# Reading a minibinder's interface with a YbaK domain protein

The surface this binder covers is made of loops, a stretch of strand and parts of helices, with exposed hydrophobic side chains lying among lysines, an arginine and some acidic residues. It belongs to a YbaK/aminoacyl-tRNA synthetase-associated domain-containing protein from Eubacteriales. All structures and outcomes here are computed predictions, untested at the bench.

Target sequence: MCEIMSDSSDEVIEKVSRLLNELDIDFKLYKHKEVFTIDDIDNLAIKFDGIYCKNLFLRNSKGDVHYLLIIKDSKKADLKRLAREIGSTRLSFASDEVLHEYLVLKPGSVTPFGLINDLNSEVVVLLDSDLVGLDKINFHPNINTATITVSYEGLNKFLKYRGNMVNIVKI

Starting design, an 85-residue minibinder: GIKEVIQETYNAIKNYSKEAQKIINKGLKSLIGTYLIDYYPDDADEDIVEDMREDVREKFKDYPEILKLGEKLADEFEKEVKAAN

Computed backbone of the complex, before any changes:
């Protein structure tokens, strides 16, 4: 028995894309090379149209509240300011184990689509107000060998389906 | 810089048993994914640098040569954080 066996990359991608189709959310899917080093980032041959995000899985000091921060990649993720704005104690990265427990994701592949695995909708989403209304936003479909482009409206529809608390933040 | 330390670390990993290589590679990929891919150095502060150092120590506590390289990686990350501020 293997309790940590994960789906194949095609199965991970298909699970996300099938749900988006079932929700009538328009998207574009791109498959590409895995990115694990700065060289791999620089060597990505084609940058897809649209906005990229920093997607950070965070916790408060106690570790009893978890957040998924989604902000434009061009913006600074000032965690001290963010903590003050949301009324939290110090924010830091959750551990690999907690990331896997809640979202079934690996570091480097953090994405809002991991919320399909947050069965109790416990993660609090912190959404950059600058993303509201955008036509094309790029996210990994729970694996860093693919990218899905959705509109803000598509993302919002997915988030409403998941039912997690969503706080729009101005940072 | 960061690229050179990562390459040095991958080279050092080759001297270990197959089982140790799996553990060390998993730890290194986690550090790269968290602190270099998900979160760019120019967005971090000194508290995040210390979080990274603690993470390095926990992940590589059983591998002194790798721990030394992980501390060098954190040093390079810290330099990038300071340069961005």
């Amino acid at each position: 028995m293997c309790e940590i066996m994960s789906d194949s990359s095609d199965e991970v991608i298909e699970k996300v894309s099938r749900l988006l189709n079932e929700l009538d959310i328009d998207f574009k899917l791109y498959k590409h090379k895995e990115v694990f080093t700065i060289d791999d980032i620089d060597n990505l041959a084609i940058k897809f149209d649209g906005i990229y995000c920093k997607n950070l899985f965070l916790r408060n000091s106690k570790g009893d509240v978890h957040y998924l921060l989604i902000i434009k990649d061009s913006k600074k993720a000032d965690l001290k300011r963010l903590a003050r704005e949301i009324g939290s104690t110090r924010l830091s990265f959750a551990s690999d184990e907690v990331l896997h427990e809640y979202l079934v994701l690996k570091p480097g592949s953090v994405t809002p689509f991991g919320l399909i695995n947050d069965l109790n909708s416990e993660v609090v989403v912190l959404l950059d107000s600058d993303l509201v209304g955008l036509d094309k936003i790029n996210f990994h479909p729970n694996i860093n060998t693919a990218t899905i482009t959705v509109s803000y409206e598509g993302l919002n529809k997915f988030l409403k389906y998941r039912g997690n608390m969503v706080n729009i933040v101005k940072i | 810089g960061i690229k050179e330390v990562i390459q040095e670390t991958y080279n050092a990993i080759k001297n270990y048993s197959k089982e140790a290589q799996k553990i060390i590679n998993k730890g290194l990929k986690s550090l790269i994914g968290t602190y270099l891919i998900d979160y760019y150095p120019d967005d971090a502060d000194e508290d995040i640098v210390e979080d990274m150092r603690e993470d390095v120590r926990e992940k590589f506590k059983d591998y002194p040569e790798i721990l030394k390289l992980g501390e060098k990686l954190a040093d390079e990350f810290e330099k990038e954080v300071k340069a961005a501020n």

Each variant is made from the best design so far, the incumbent, and compared with it. Mutations are always in the binder.

## Phenylalanine in place of Asp45, proline in place of Asp47

True or false: these mutations strengthen predicted binding to the target.

Prediction: False; modelled binding gets far weaker. The binder's loop residue Asp45 forms a salt bridge with target Lys80, while Asp47, in binder helix 3, pairs with target Lys80 and Arg90. The variant cannot be placed reliably. Losing the acids probably hurts, and proline may disturb the backbone, but the effects cannot be separated.

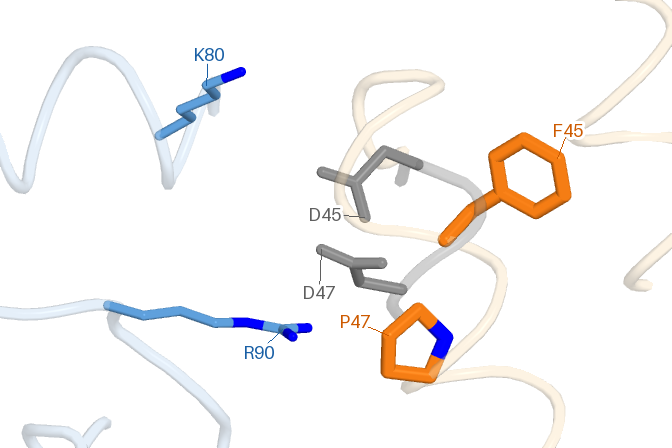
Phenylalanine in place of Asp45 and proline in place of Asp47 near target Lys80 and Arg90, with old side chains gray, new ones orange and target residues blue. The close-ups each come from a single predicted structure, whose polar contacts are dashed; the text counts only contacts that most of the models share.

## Glutamine in place of Lys3, asparagine in place of Asp51

Would this variant be expected to bind more weakly than the incumbent, or more strongly?

Prediction: More weakly, most likely. Lys3, in binder helix 1, rests against target Ile38, and Asp51, in binder helix 3, pairs with target Arg90. No dependable pose emerges. Asparagine keeps aspartate's shape without its charge, so a lost salt bridge is plausible, though either mutation could be responsible.

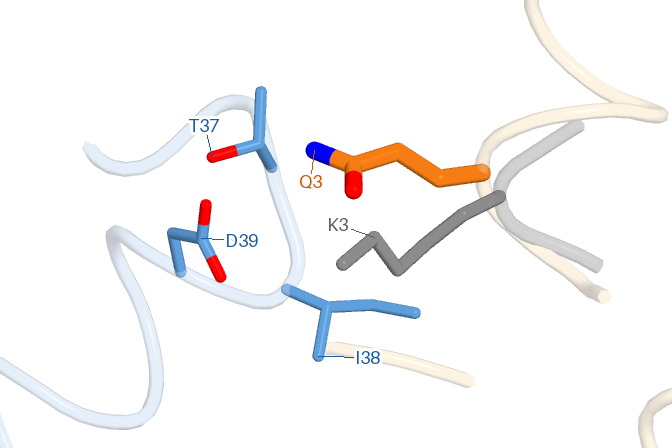
Glutamine in place of Lys3, with target Thr37, Ile38 and Asp39.

## Arginine in place of Lys3

What does this mutation do to predicted binding?

Prediction: Nothing notable; it holds steady. Arginine keeps the contact with target Ile38 and forms a salt bridge with target Asp42, while binder Ile48 settles against target Phe93. An exposed charge pair may gain little over contact with water.

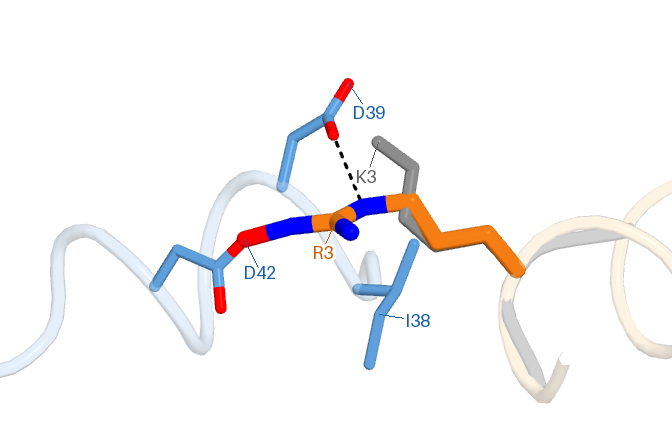
Arginine in place of Lys3, with target Ile38, Asp39 and Asp42.

## Leucine in place of Asp43

True or false: leucine here strengthens predicted binding.

Prediction: False; computed binding gets weaker. Asp43, in the binder's loop, lies against target Lys54 and Lys76 and pairs with the charge of Lys54. The variant's placement is uncertain, but a hydrophobic side chain probably suits these polar surroundings poorly.

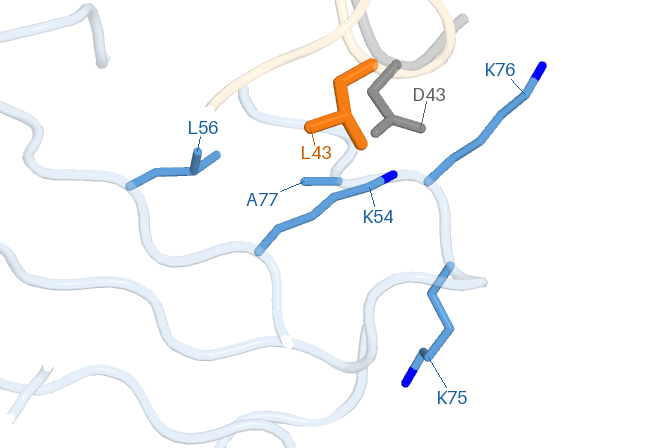
Leucine in place of Asp43, with target Lys54, Lys76 and Ala77.

## Leucine in place of both Ile37 and Ile48

Would this variant's predicted binding be weaker than the incumbent's, or stronger?

Prediction: Weaker, most likely. Ile37, in binder helix 2, fits against target Val35, Phe36 and Gly108, while Ile48, in binder helix 3, only grazes target Leu79 and Phe93. The variant has no trustworthy pose. Leucine branches farther from the backbone, so altered shape at either position may be the cause.

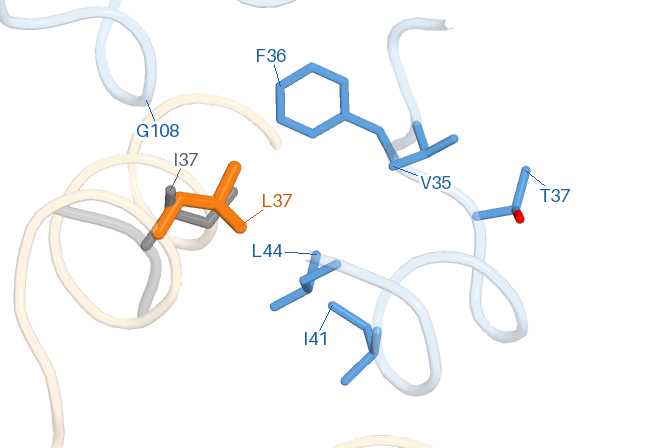
Leucine in place of Ile37, with target Val35, Phe36 and Gly108.

## Tyrosine in place of Asn85

What does this mutation at the binder's C-terminus do to predicted binding?

Prediction: Nothing of note; it stays level. Asparagine's hydrogen bond to target Lys76 gives way to a glancing contact. Elsewhere, binder Asp47 gains packing against target Lys80, and binder Ile48 against target Phe93. The terminal hydrogen bond appears dispensable.

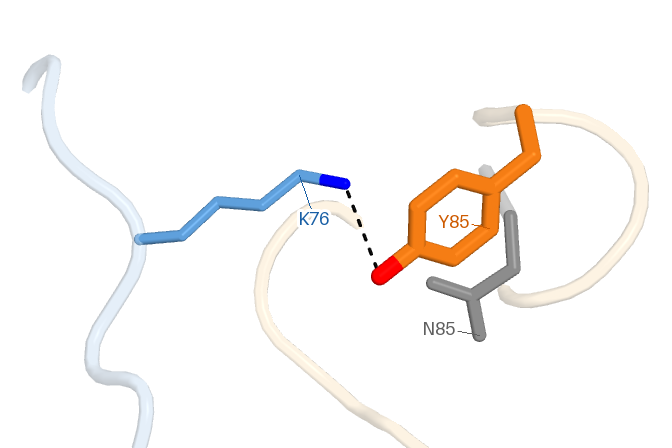
Tyrosine in place of Asn85, with target Lys76.

## Lysine in place of both Leu36 and Ile48

True or false: these lysines strengthen predicted binding.

Prediction: False; modelled binding gets much weaker. Leu36, in binder helix 2, has no consistent target contact, and binder Ile48 only brushes target Leu79 and Phe93. With no reliable pose for the variant, contacts explain little. Charges at these hydrophobic positions may disrupt the binder's own packing.

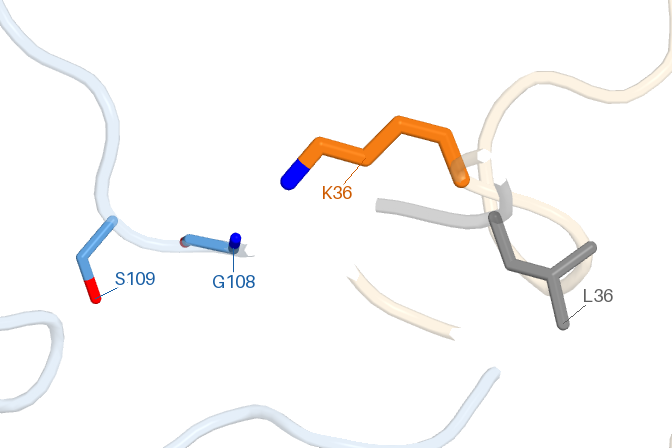
Lysine in place of Leu36, with the variant laid onto the earlier design's pose near target Gly108 and Ser109.

## Arginine in place of Asp42

Would this variant be expected to bind more weakly than the incumbent, or more strongly?

Prediction: Far more strongly, most likely. The binder's loop residue Asp42 hardly reaches target Lys76, whereas arginine hydrogen-bonds to the backbone of target Asp73. Binder Asp45 also gains packing against target Lys80. Arginine's reach and hydrogen-bond donors seem to outweigh the like charge of target Lys54 nearby. This variant becomes the incumbent.

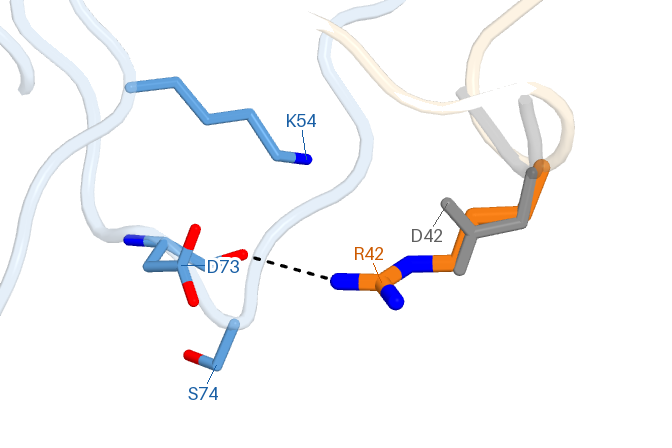
Arginine in place of Asp42, with target Lys54, Asp73 and Ser74.

## Methionine in place of Tyr39

What does this loop mutation do to predicted binding?

Prediction: Nothing notable; it holds steady. Tyrosine lies against target Leu56 and Phe93 and hydrogen-bonds to the backbone of target Ala77. Methionine meets target Leu79 and Phe93 instead, and binder Asp45 loses its packing against target Lys80. A flexible hydrophobic side chain apparently serves about as well, but the incumbent keeps tyrosine.

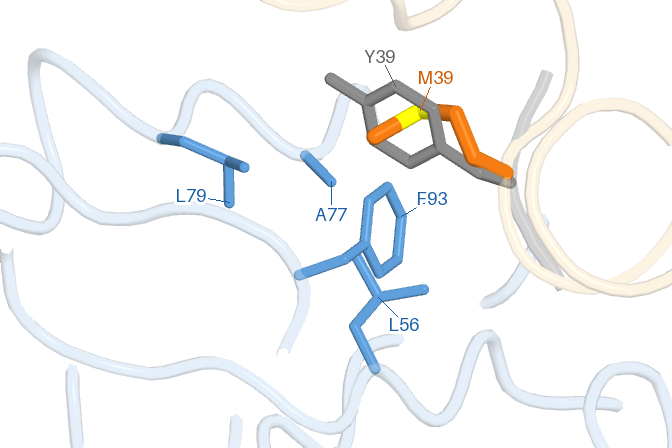
Methionine in place of Tyr39, with target Leu56, Ala77, Leu79 and Phe93.

## Isoleucine in place of Gln7, leucine in place of Tyr35

True or false: this pair strengthens predicted binding.

Prediction: False; computed binding gets far weaker. Gln7, in binder helix 1, makes no lasting target contact, while Tyr35, in binder helix 2, leans on target Phe93. The variant cannot be positioned with confidence. Lost aromatic packing is a reasonable suspect, although the isoleucine may contribute.

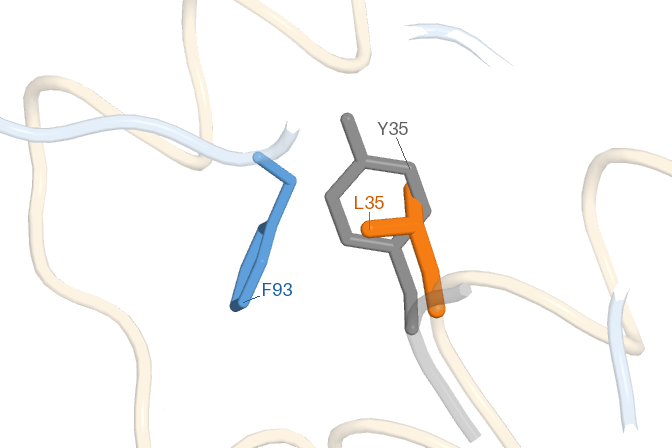
Leucine in place of Tyr35, with target Phe93.

## Aspartate in place of Ile48

Would this variant's predicted binding be weaker than the incumbent's, or stronger?

Prediction: Much weaker, most likely. Binder Ile48 only skims target Leu79 and Arg90, yet its replacement leaves no convincing pose. Such light contacts do not explain the loss. Isoleucine may support the binder's fold beside the interface, where a charge would be costly to bury.

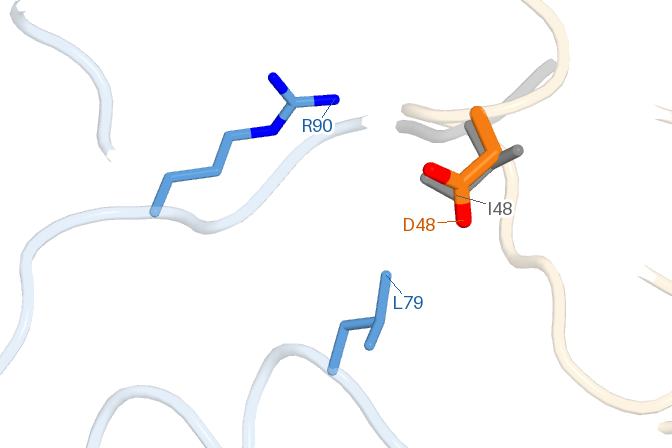
Aspartate in place of Ile48, with target Leu79 and Arg90.

## Threonine in place of Ile37, tryptophan in place of Asp47

What do these mutations do to predicted binding?

Prediction: They weaken it greatly. Threonine retains isoleucine's contacts with target Phe36 and Gly108. Tryptophan lies against target Leu79, Lys80 and Arg90 and hydrogen-bonds to the backbone of target Leu91, but gives up aspartate's salt bridges.

The binder shifts, and its Lys3, Arg42 and Asp45 lose their polar links to target Asp42, Asp73 and Lys80, respectively. The new packing probably cannot repay these losses, though neither mutation is tested alone.

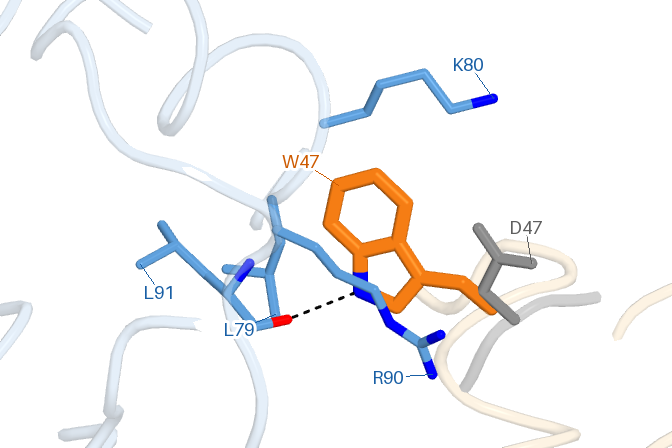
Tryptophan in place of Asp47, with target Leu79, Lys80, Arg90 and Leu91.

## Methionine in place of Ile37, glycine in place of Tyr40

True or false: these mutations strengthen predicted binding.

Prediction: True, modelled binding improves. Methionine keeps the contacts with target Phe36 and Gly108 and reaches Val35 as well. Glycine gives up tyrosine's packing against target Lys54 and Asp73. Binder Tyr39 now meets target Leu79 and binder Glu46 pairs with target Lys80, while binder Asp43 leaves target Lys76.

Removing the ring may let the loop settle, or methionine may fit better. Both mutations pass into the new incumbent.

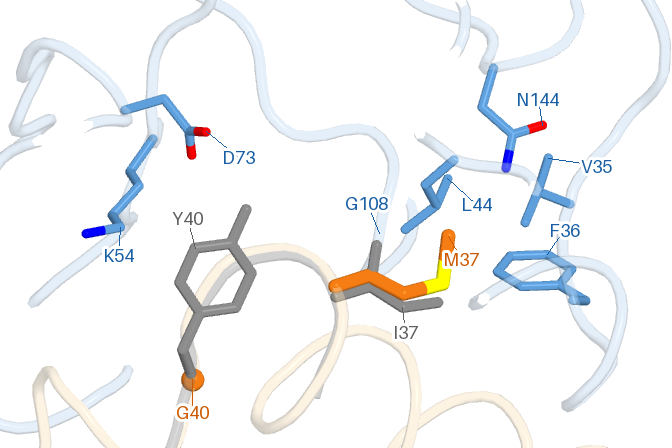
Methionine in place of Ile37 and glycine in place of Tyr40, with target Val35, Phe36, Lys54, Asp73 and Gly108.

## Tyrosine in place of Arg42, glutamate in place of Asp43

Would this variant be expected to bind more weakly than the incumbent, or more strongly?

Prediction: More weakly, most likely. Arginine's like charge near target Lys54 goes, but so do aspartate's salt bridge to that lysine and its hydrogen bond to the backbone of target Ala77. Both new residues hydrogen-bond to target Lys54 through their backbones, and glutamate touches target Ser74.

Elsewhere, polar contacts form while some packing against target Phe36, Leu79 and Lys80 is lost. Keeping an acid is apparently not enough to preserve this loop's fit.

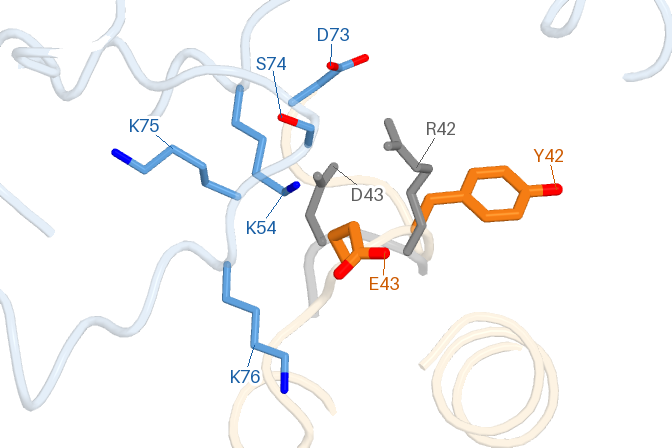
Tyrosine in place of Arg42 and glutamate in place of Asp43, with the old binder laid onto the new pose near target Lys54, Asp73 and Ser74.

## Alanine in place of Gln7, serine in place of Asp43

What does this pair do to predicted binding?

Prediction: Nothing notable; it is essentially unchanged. Alanine gains a contact with target Ile38. Serine trades aspartate's links to target Lys54 and Ala77 for a hydrogen bond to the backbone of target Ser74. Binder Lys26 pairs with target Glu97, while binder Asp45 releases target Lys80. Gains and losses may cancel, and the incumbent stays.

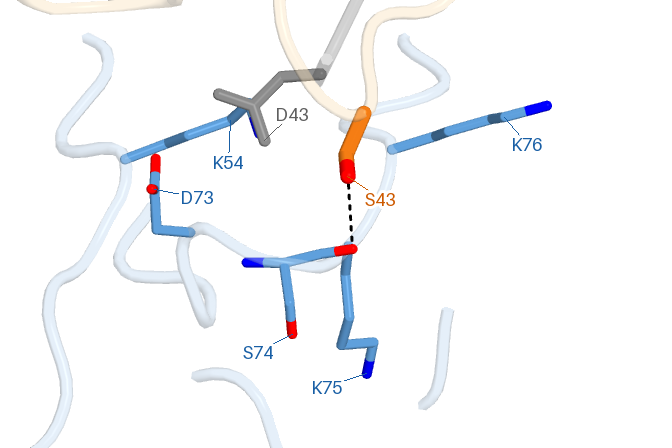
Serine in place of Asp43, with the old binder laid onto the new pose near target Lys54, Ser74 and Lys76.

## Isoleucine in place of Met37, glutamate in place of Gly40

True or false: this pair strengthens predicted binding.

Prediction: True, computed binding improves. Isoleucine holds target Phe36 and Gly108 but lets go of Val35. Where glycine had no stable contact, glutamate lies along target Lys54 and forms a salt bridge with it.

Binder Tyr10 and Ile32 close on target Ile38, and binder Gly33 bonds backbone to backbone with target Gly108, although binder Lys29, Tyr39 and Glu46 lose contacts. The new charge pair plausibly helps, and both mutations are kept.

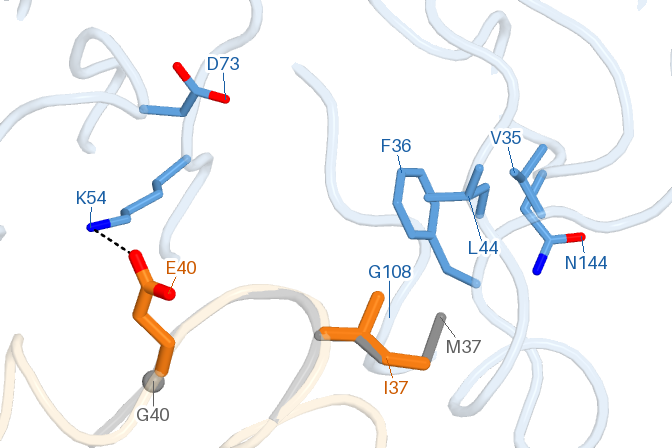
Isoleucine in place of Met37 and glutamate in place of Gly40, with target Val35, Phe36, Lys54 and Gly108.

## The resulting design

This last variant ranks best overall, with predicted binding far stronger than the start's. With Ile37 restored, its net mutations are glutamate in place of Tyr40 and arginine in place of Asp42.

Final sequence: GIKEVIQETYNAIKNYSKEAQKIINKGLKSLIGTYLIDYEPRDADEDIVEDMREDVREKFKDYPEILKLGEKLADEFEKEVKAAN

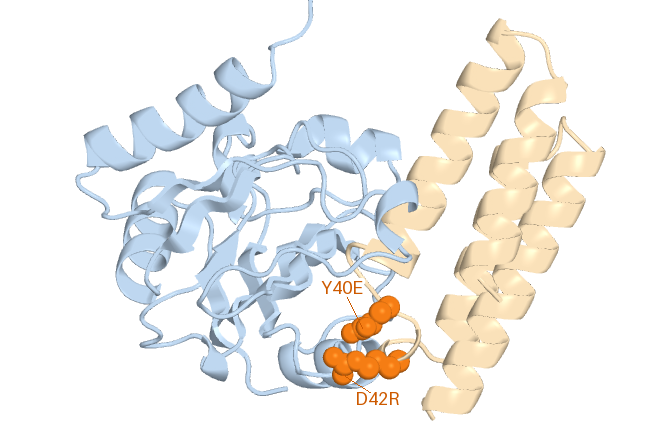
The whole final complex, with the target pale blue, the binder pale orange and side chains that differ from the start as orange spheres.

## What does this target want from a binder?

The predictions favor acids facing the target's basic residues: binder Glu40 and Asp43 at target Lys54, and binder Asp45, Asp47 and Asp51 around target Lys80 and Arg90. Binder position 42 is the exception, where arginine reaches the target's backbone and gives a large predicted gain on its own.

They also favor hydrophobic cover: binder Thr34, Tyr35 and Tyr39 against target Phe93, with methionine tolerated at 39, and isoleucine or methionine at binder position 37 against target Phe36. In the final model, binder Ile6, Tyr10 and Ile32 surround target Ile38, while binder Gly33 and Asp38 hydrogen-bond to the backbone of target Gly108.

Within the binder, the predictions argue against leucine at 43 and aspartate at 48, even though position 48 scarcely meets the target. Paired mutations also suggest, less firmly, keeping the ring at 35, the hydrophobic side chain at 36 and the acids at 45, 47 and 51.